Client: My target is a CBS domain-containing protein from Actinomycetes, possibly just one domain of it, and I have a 66-residue minibinder. What is the site like?

Target: MRAEDFAEDFPAVTIDSDALDAARTLAEHRLPGLLVTDAAGKPYAVLPASQVVRFIVPRYVQDDPSLAGVLNESMADRCAEKLRGKKVRDVLPDHLIDVPPVNADDTIIEVAATMARLRSPLLAVVDGGRLLGVITASRLLDAALQS

Starting binder: GAAEERRRDFPRFLRLIAQLIVASQRLDAARRAGDREAAEFFDRLYTDLVIQILQLFIKGADARDQ

A model of the two together, with the target as the first chain:
């Protein structure tokens, strides 16, 4: 069994994708994050839904939670405009969240070893450097229990 | 209408933000204490609040663009 046989589709955007569209995808599909690729389709980072929220919520509210009550409709309008004209690259955190790659033709044993070594719950399955999908720890566990 | 929906949604948006900040603080405290059960609980709560806030934000953005 090879990595490509267990790879699952995972919502992805590029670093040049529209930030508001990315936020819409996160909201509509109830996703905790999106996989981000570069223009060539190479895995680049994860965009957490929490990072989008941190980008749109005013800094002073984040610094002092008791000030959440002073937000008004005018400030809410400014939050709505924060993403307009932004790209995913503009919203990503300073310290990128990596998704380690495995090759499409790697064996499941090699994939499991990589996941354990890197302590990563998610790996990007690539072929020629391009993203095919992802493998989760739960997917690997299910495969092991089925065999 | 849209104006009435925004009036109802704004107080909810504020409550969700306040809840998110509290959940974040509780999650940080649980992690520092090594309390894995509490950390799992607050992580799920935090994630759910994040998604609810984004849903409300997108609803407002879509209404404004229409």
């Amino acid at each position: 069994m090879r990595a490509e046989d267990f790879a699952e589709d995972f919502p992805a955007v590029t670093i040049d994708s529209d930030a508001l569209d990315a936020a819409r995808t996160l909201a509509e599909h109830r996703l905790p994050g999106l996989l981000v690729t570069d223009a060539a389709g190479k895995p680049y980072a994860v965009l957490p839904a929490s990072q989008v929220v941190r980008f749109i919520v005013p800094r002073y509210v984040q610094d002092d939670p008791s000030l959440a009550g002073v937000l008004n409709e005018s400030m809410a309008d400014r939050c709505a405009e924060k993403l307009r004209g932004k790209k995913v690259r503009d919203v990503l955190p300073d310290h990128l969240i990596d998704v380690p790659p495995v090759n499409a033709d790697d064996t499941i044993i090699e994939v499991a070893a990589t996941m354990a070594r890197l302590r990563s719950p998610l790996l990007a399955v690539v072929d020629g450097g391009r993203l095919l999908g992802v493998i989760t720890a739960s997917r690997l566990l299910d495969a092991a229990l089925q065999s | 209408g849209a104006a009435e929906e925004r009036r109802r949604d704004f107080p909810r948006f504020l409550r969700l933000i306040a809840q998110l900040i509290v959940a974040s603080q509780r999650l940080d405290a649980a992690r520092r204490a090594g309390d894995r059960e509490a950390a799992e609980f607050f992580d799920r709560l935090y994630t759910d609040l994040v998604i609810q806030i984004l849903q409300l934000f997108i609803k407002g953005a879509d209404a404004r663009d229409q």

Consultant: The site is mostly helical, with some loops. Hydrophobic target residues such as L20, V53, I56 and L83 lie alongside charged ones such as R24, R54 and D77. The binder meets them with both of its helices. Every structure and outcome here is predicted; none is measured.

Client: What does A61I, in helix 2, do?

Consultant: It is predicted to stabilize the complex. Alanine has no steady contact with the target, whereas isoleucine reaches target L20 and A80. The larger hydrophobic side chain probably fills space that a methyl group leaves empty. This variant becomes the current lead.

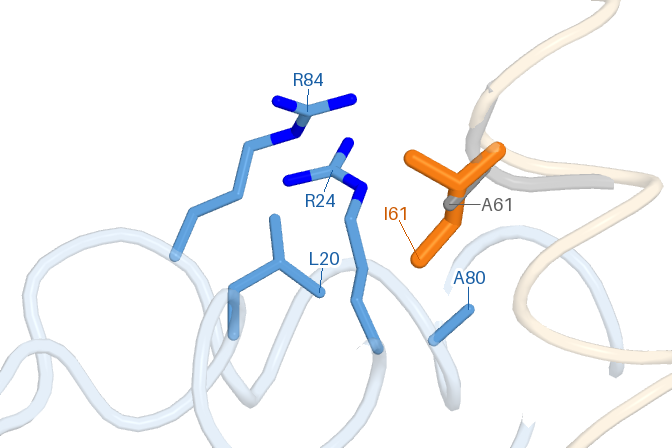
A61I near target L20, R24, A80 and R84, with the old side chain in gray, the new one in orange and target residues in blue. The close-ups each come from a single predicted structure, whose polar contacts are dashed; the text follows the consensus of the predictions, so the two can differ.

Client: And V50A, on the same helix?

Consultant: Predicted binding is improved, so the edit is kept. Both side chains rest against target A49 and S50, but with alanine in place, binder I21 picks up target V61 and Q62. My inference is that space is tight here, and a smaller residue lets the binder settle better.

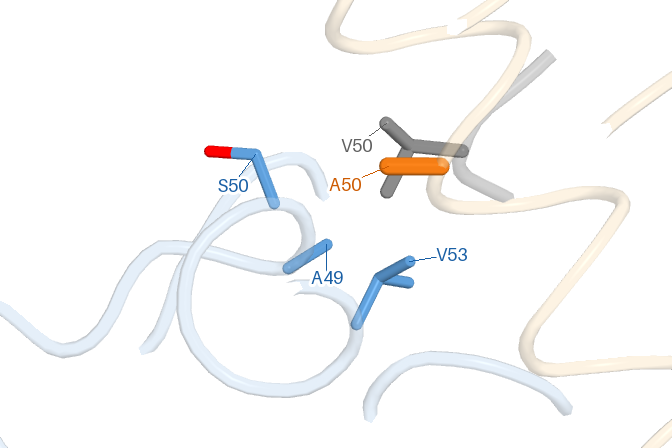
V50A beside target A49, S50 and V53.

Client: What about I21F in helix 1 together with Y46E in helix 2?

Consultant: The pair outperforms the current lead in silico, and both edits carry forward. Phenylalanine keeps target Q62 and P65, gives up V61, and extends across V53, R54 and V57. Glutamate touches target S50 as tyrosine does and adds a salt bridge to R54, which also gains a hydrogen bond from binder S24. Broader packing and charge pairing are both plausible benefits, but this variant cannot separate them.

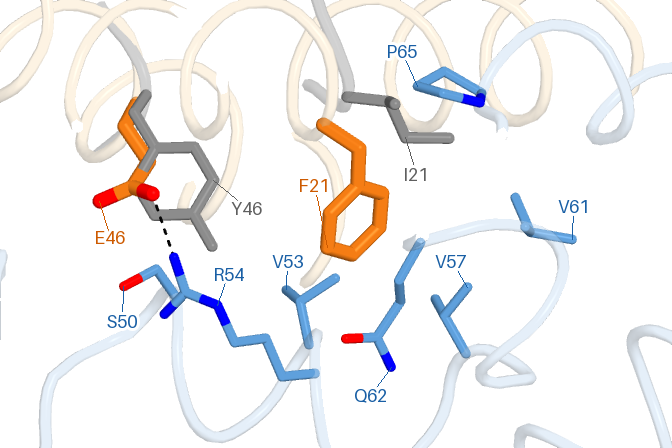
I21F and Y46E with target S50, V53, R54, V57, V61, Q62 and P65.

Client: How does F21Y fare?

Consultant: The predicted effect is negative. Tyrosine still meets target V57, Q62 and P65, but trades V53 and R54 for V61. Nearby, binder V22 loses target P65, and binder Q25 loses its hydrogen bond to the target D63 backbone. The added hydroxyl may force the ring to shift and disturb its neighbors. Phenylalanine stays.

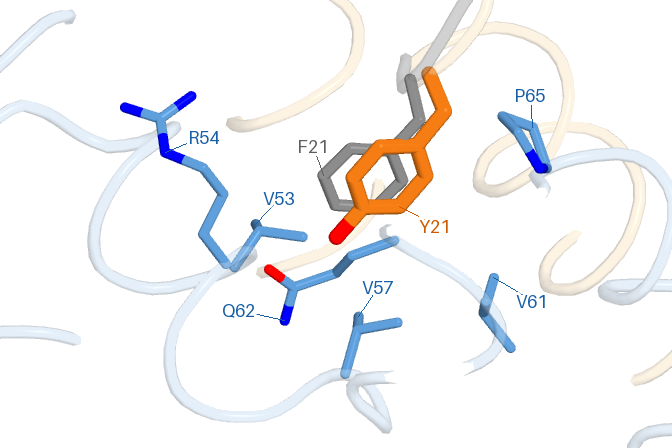
F21Y among target V53, R54, V57, V61, Q62 and P65.

Client: What happens with D65G, near the binder's C-terminus?

Consultant: Predicted binding is essentially unchanged. Aspartate forms a salt bridge with target R84, while glycine makes no lasting contact. An ion pair at a helix end is often mobile and exposed to water, which may be why this one seems dispensable. The current lead keeps D65.

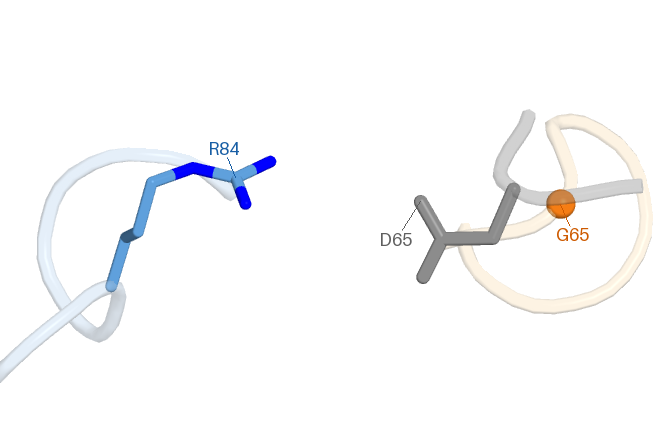
D65G next to target R84.

Client: And L14R with A18P, both in helix 1?

Consultant: Together they perform about as well as the current lead in silico, and neither is adopted. Leucine's packing against target L71 gives way to a hydrogen bond from arginine to that residue's backbone. Proline retains alanine's contact with target P65 and adds A68. Proline usually strains a helix, so gains and costs could be cancelling.

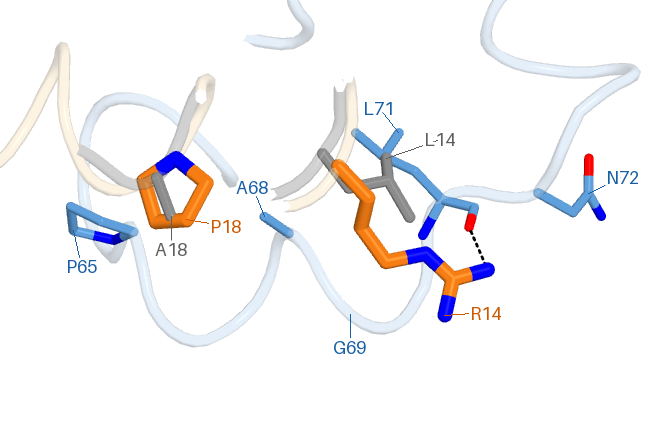
L14R and A18P with target P65, A68, G69, L71 and N72.

Client: What if L14M is paired with D62Y, in helix 2?

Consultant: That combination is predicted to destabilize the complex and is set aside. Methionine holds on to target L71 and adds G69. Tyrosine forfeits aspartate's salt bridge with target R24 and finds no steady partner. The missing bridge is a reasonable suspect, though neither edit appears alone to confirm it.

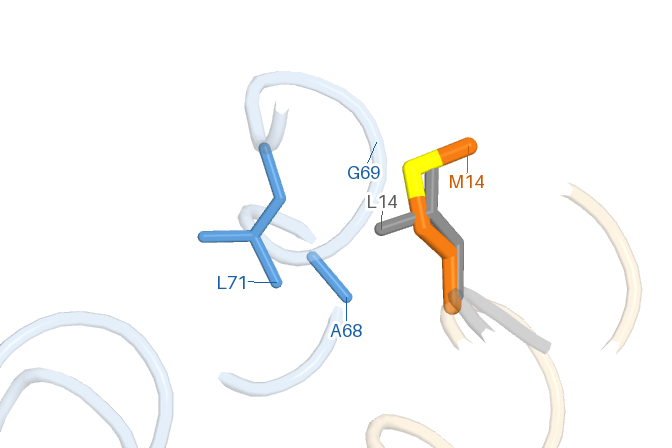
L14M beside target A68, G69 and L71.

Client: What does A50M do?

Consultant: Predicted binding is sharply reduced, so alanine remains. Methionine touches target S50 but no longer A49. Along helix 1, binder L14, I17 and L20 lose target L71, V57 and V53, respectively, although other contacts form. A long side chain here probably acts as a wedge, changing how the whole binder sits.

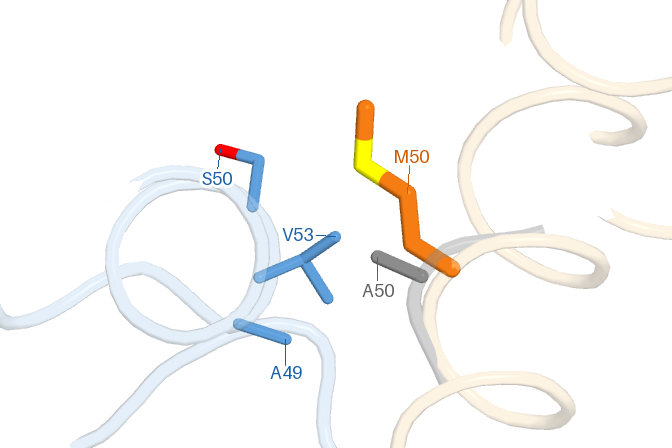
A50M with target A49, S50 and V53.

Client: How about E46Y, which restores the starting residue?

Consultant: It underperforms the current lead in silico. Tyrosine still lies against target S50, but offers R54 a hydrogen bond in place of a salt bridge, and the bond from binder S24 to that arginine disappears. This variant isolates position 46: with F21 present, glutamate is preferred, probably for its negative charge, and it stays.

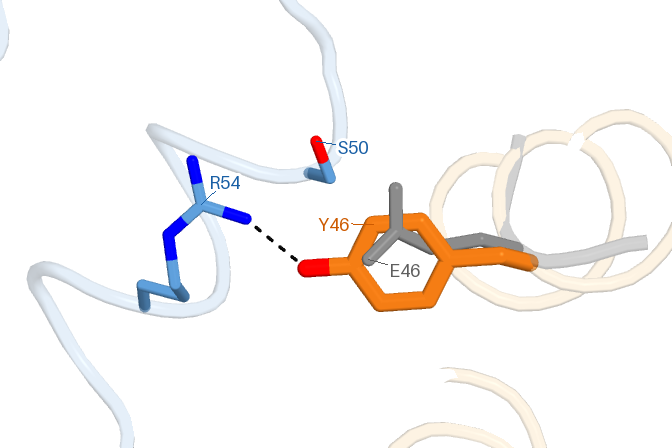
E46Y beside target S50 and R54.

Client: What comes of A18G?

Consultant: The predicted effect is about neutral. Alanine's methyl group sits against target P65, whereas glycine only grazes P65 and A68. That small contact appears to contribute little, and the current lead stands.

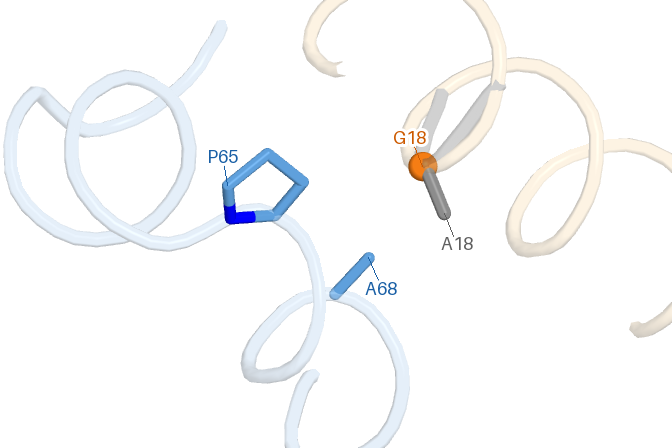
A18G near target P65 and A68.

Client: And F57M, in helix 2?

Consultant: The predicted effect is positive, making this variant the current lead. Methionine nestles against target I56, A80 and L83, just as phenylalanine does, so the contacts do not explain the gain. One possibility is that a flexible chain fits this hydrophobic patch more comfortably than a rigid ring.

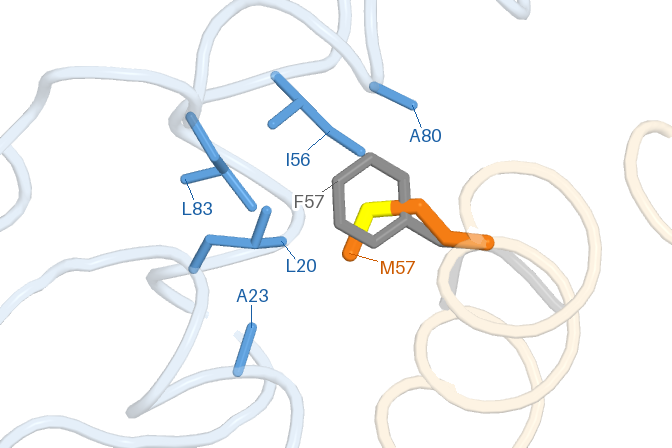
F57M among target L20, A23, I56, A80 and L83.

Client: How do F10H and A18N, in helix 1, do together?

Consultant: They leave predicted binding about the same and are not carried forward. Histidine keeps phenylalanine's contacts with target N72 and E73 and adds a hydrogen bond to the L71 backbone. Asparagine stays against target P65 and bonds to its backbone, while binder S24 loses its bond to target R54. Polar groups must shed water to pair up, so the new bonds may bring little net benefit.

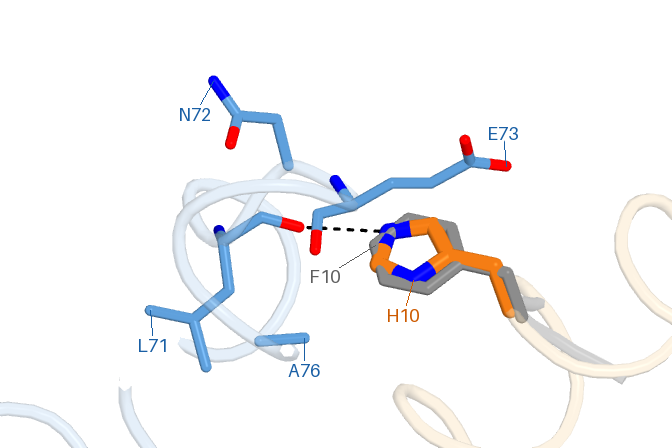
F10H with target L71, N72, E73 and A76.

Client: What about M57I?

Consultant: It is predicted neither to stabilize nor to destabilize the complex appreciably. Isoleucine preserves the contacts with target I56 and A80 but loses L83. The patch seems to accept either aliphatic side chain, so flexibility alone is unlikely to explain methionine's advantage over phenylalanine; smaller size may matter more. Methionine is retained.

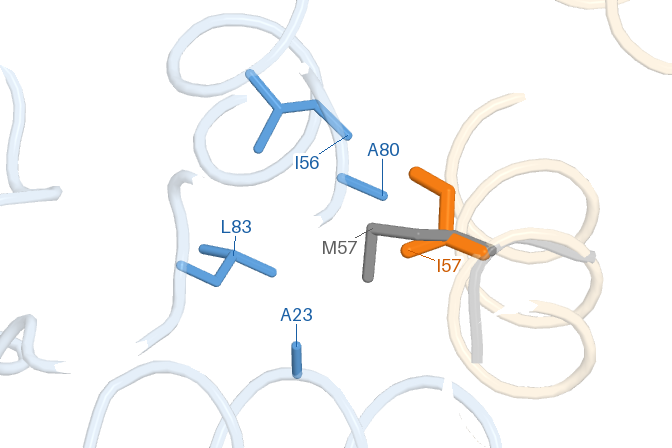
M57I near target A23, I56, A80 and L83.

Client: What is the effect of S24A with Q25R, in helix 1?

Consultant: In silico, the variant is roughly level with the current lead, which stays as it is. Alanine cannot make serine's hydrogen bond and merely brushes target R54. Arginine takes over glutamine's role, bonding to the target D63 backbone and leaning on P65. The serine bond looks expendable, perhaps because binder E46 still pairs with target R54.

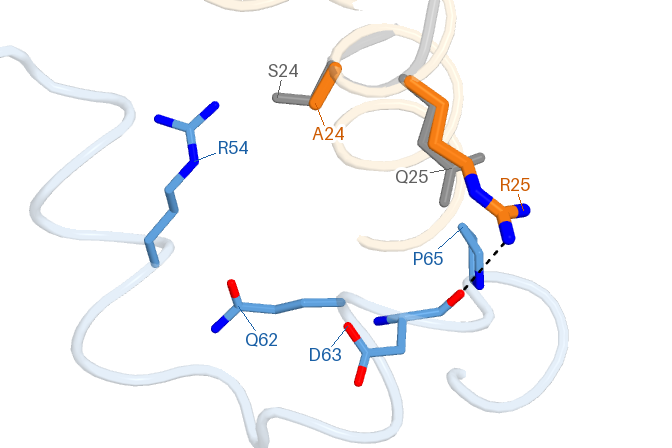
S24A and Q25R with target R54, Q62, D63 and P65.

Client: How does A50L compare?

Consultant: It is predicted to destabilize the complex greatly and is dropped. Leucine keeps target S50 and exchanges A49 for V53. Meanwhile, binder L20 and F21 both lose that valine, and binder A18 loses target P65. As with methionine, extra bulk here appears to push helix 1 out of position.

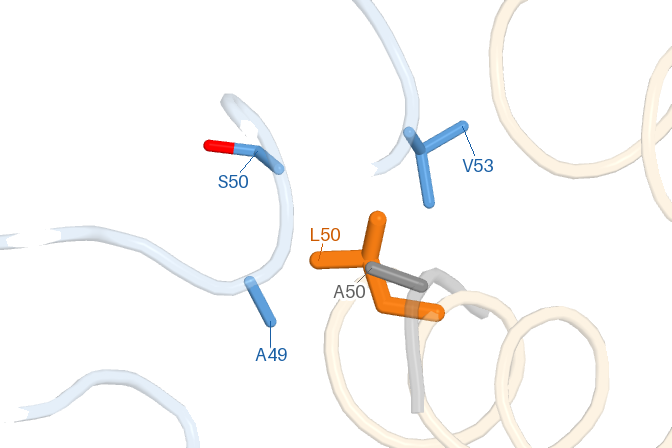
A50L beside target A49, S50 and V53.

Client: And Q55E, in helix 2?

Consultant: Predicted binding is effectively unchanged, so glutamine stays. Glutamate still touches target A27, but swaps the hydrogen bond to its backbone for packing and a salt bridge with target R30. Binder D48 also pairs with that arginine. Glutamate lacks glutamine's hydrogen bond donor, and the new ion pairs may simply offset that loss.

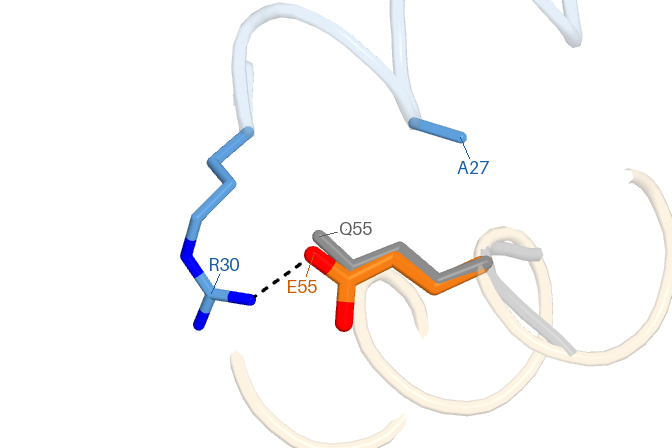
Q55E next to target A27 and R30.

Client: Which design is best overall?

Consultant: The one carrying I21F, Y46E, V50A, F57M and A61I. It far outperforms the starting binder in silico, and its interface is predicted with confidence, though whether it really binds is unknown.

Final binder: GAAEERRRDFPRFLRLIAQLFVASQRLDAARRAGDREAAEFFDRLETDLAIQILQLMIKGIDARDQ

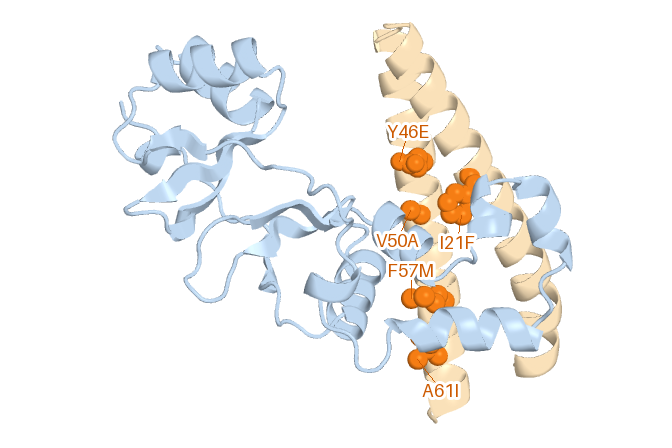
The whole final complex, with the target in pale blue, the binder in pale orange and side chains that differ from the start as orange spheres.

Client: So what does this target want from a binder?

Consultant: The predictions favor a hydrophobic face on helix 2 with each side chain sized to its spot. The clearest preference is for alanine at binder position 50, against target A49 and S50: valine does worse, and leucine and methionine far worse. Position 61 benefits from more bulk, with isoleucine reaching target L20 and A80. Position 57 prefers methionine to phenylalanine and accepts isoleucine. Binder I53, L54 and I58 also line this face, but no variant probes them.

Around target R54, the predictions favor glutamate at binder position 46 and phenylalanine over tyrosine at 21. Keeping binder D62 opposite target R24 is prudent, although that evidence comes from paired edits. Binder positions 10, 14, 18, 24, 25, 55 and 65 each tolerate some change, several only as part of a pair, and extra polar contacts there bring no clear predicted gain. The things to avoid are tyrosine at 21 or 46 and, above all, bulk at 50.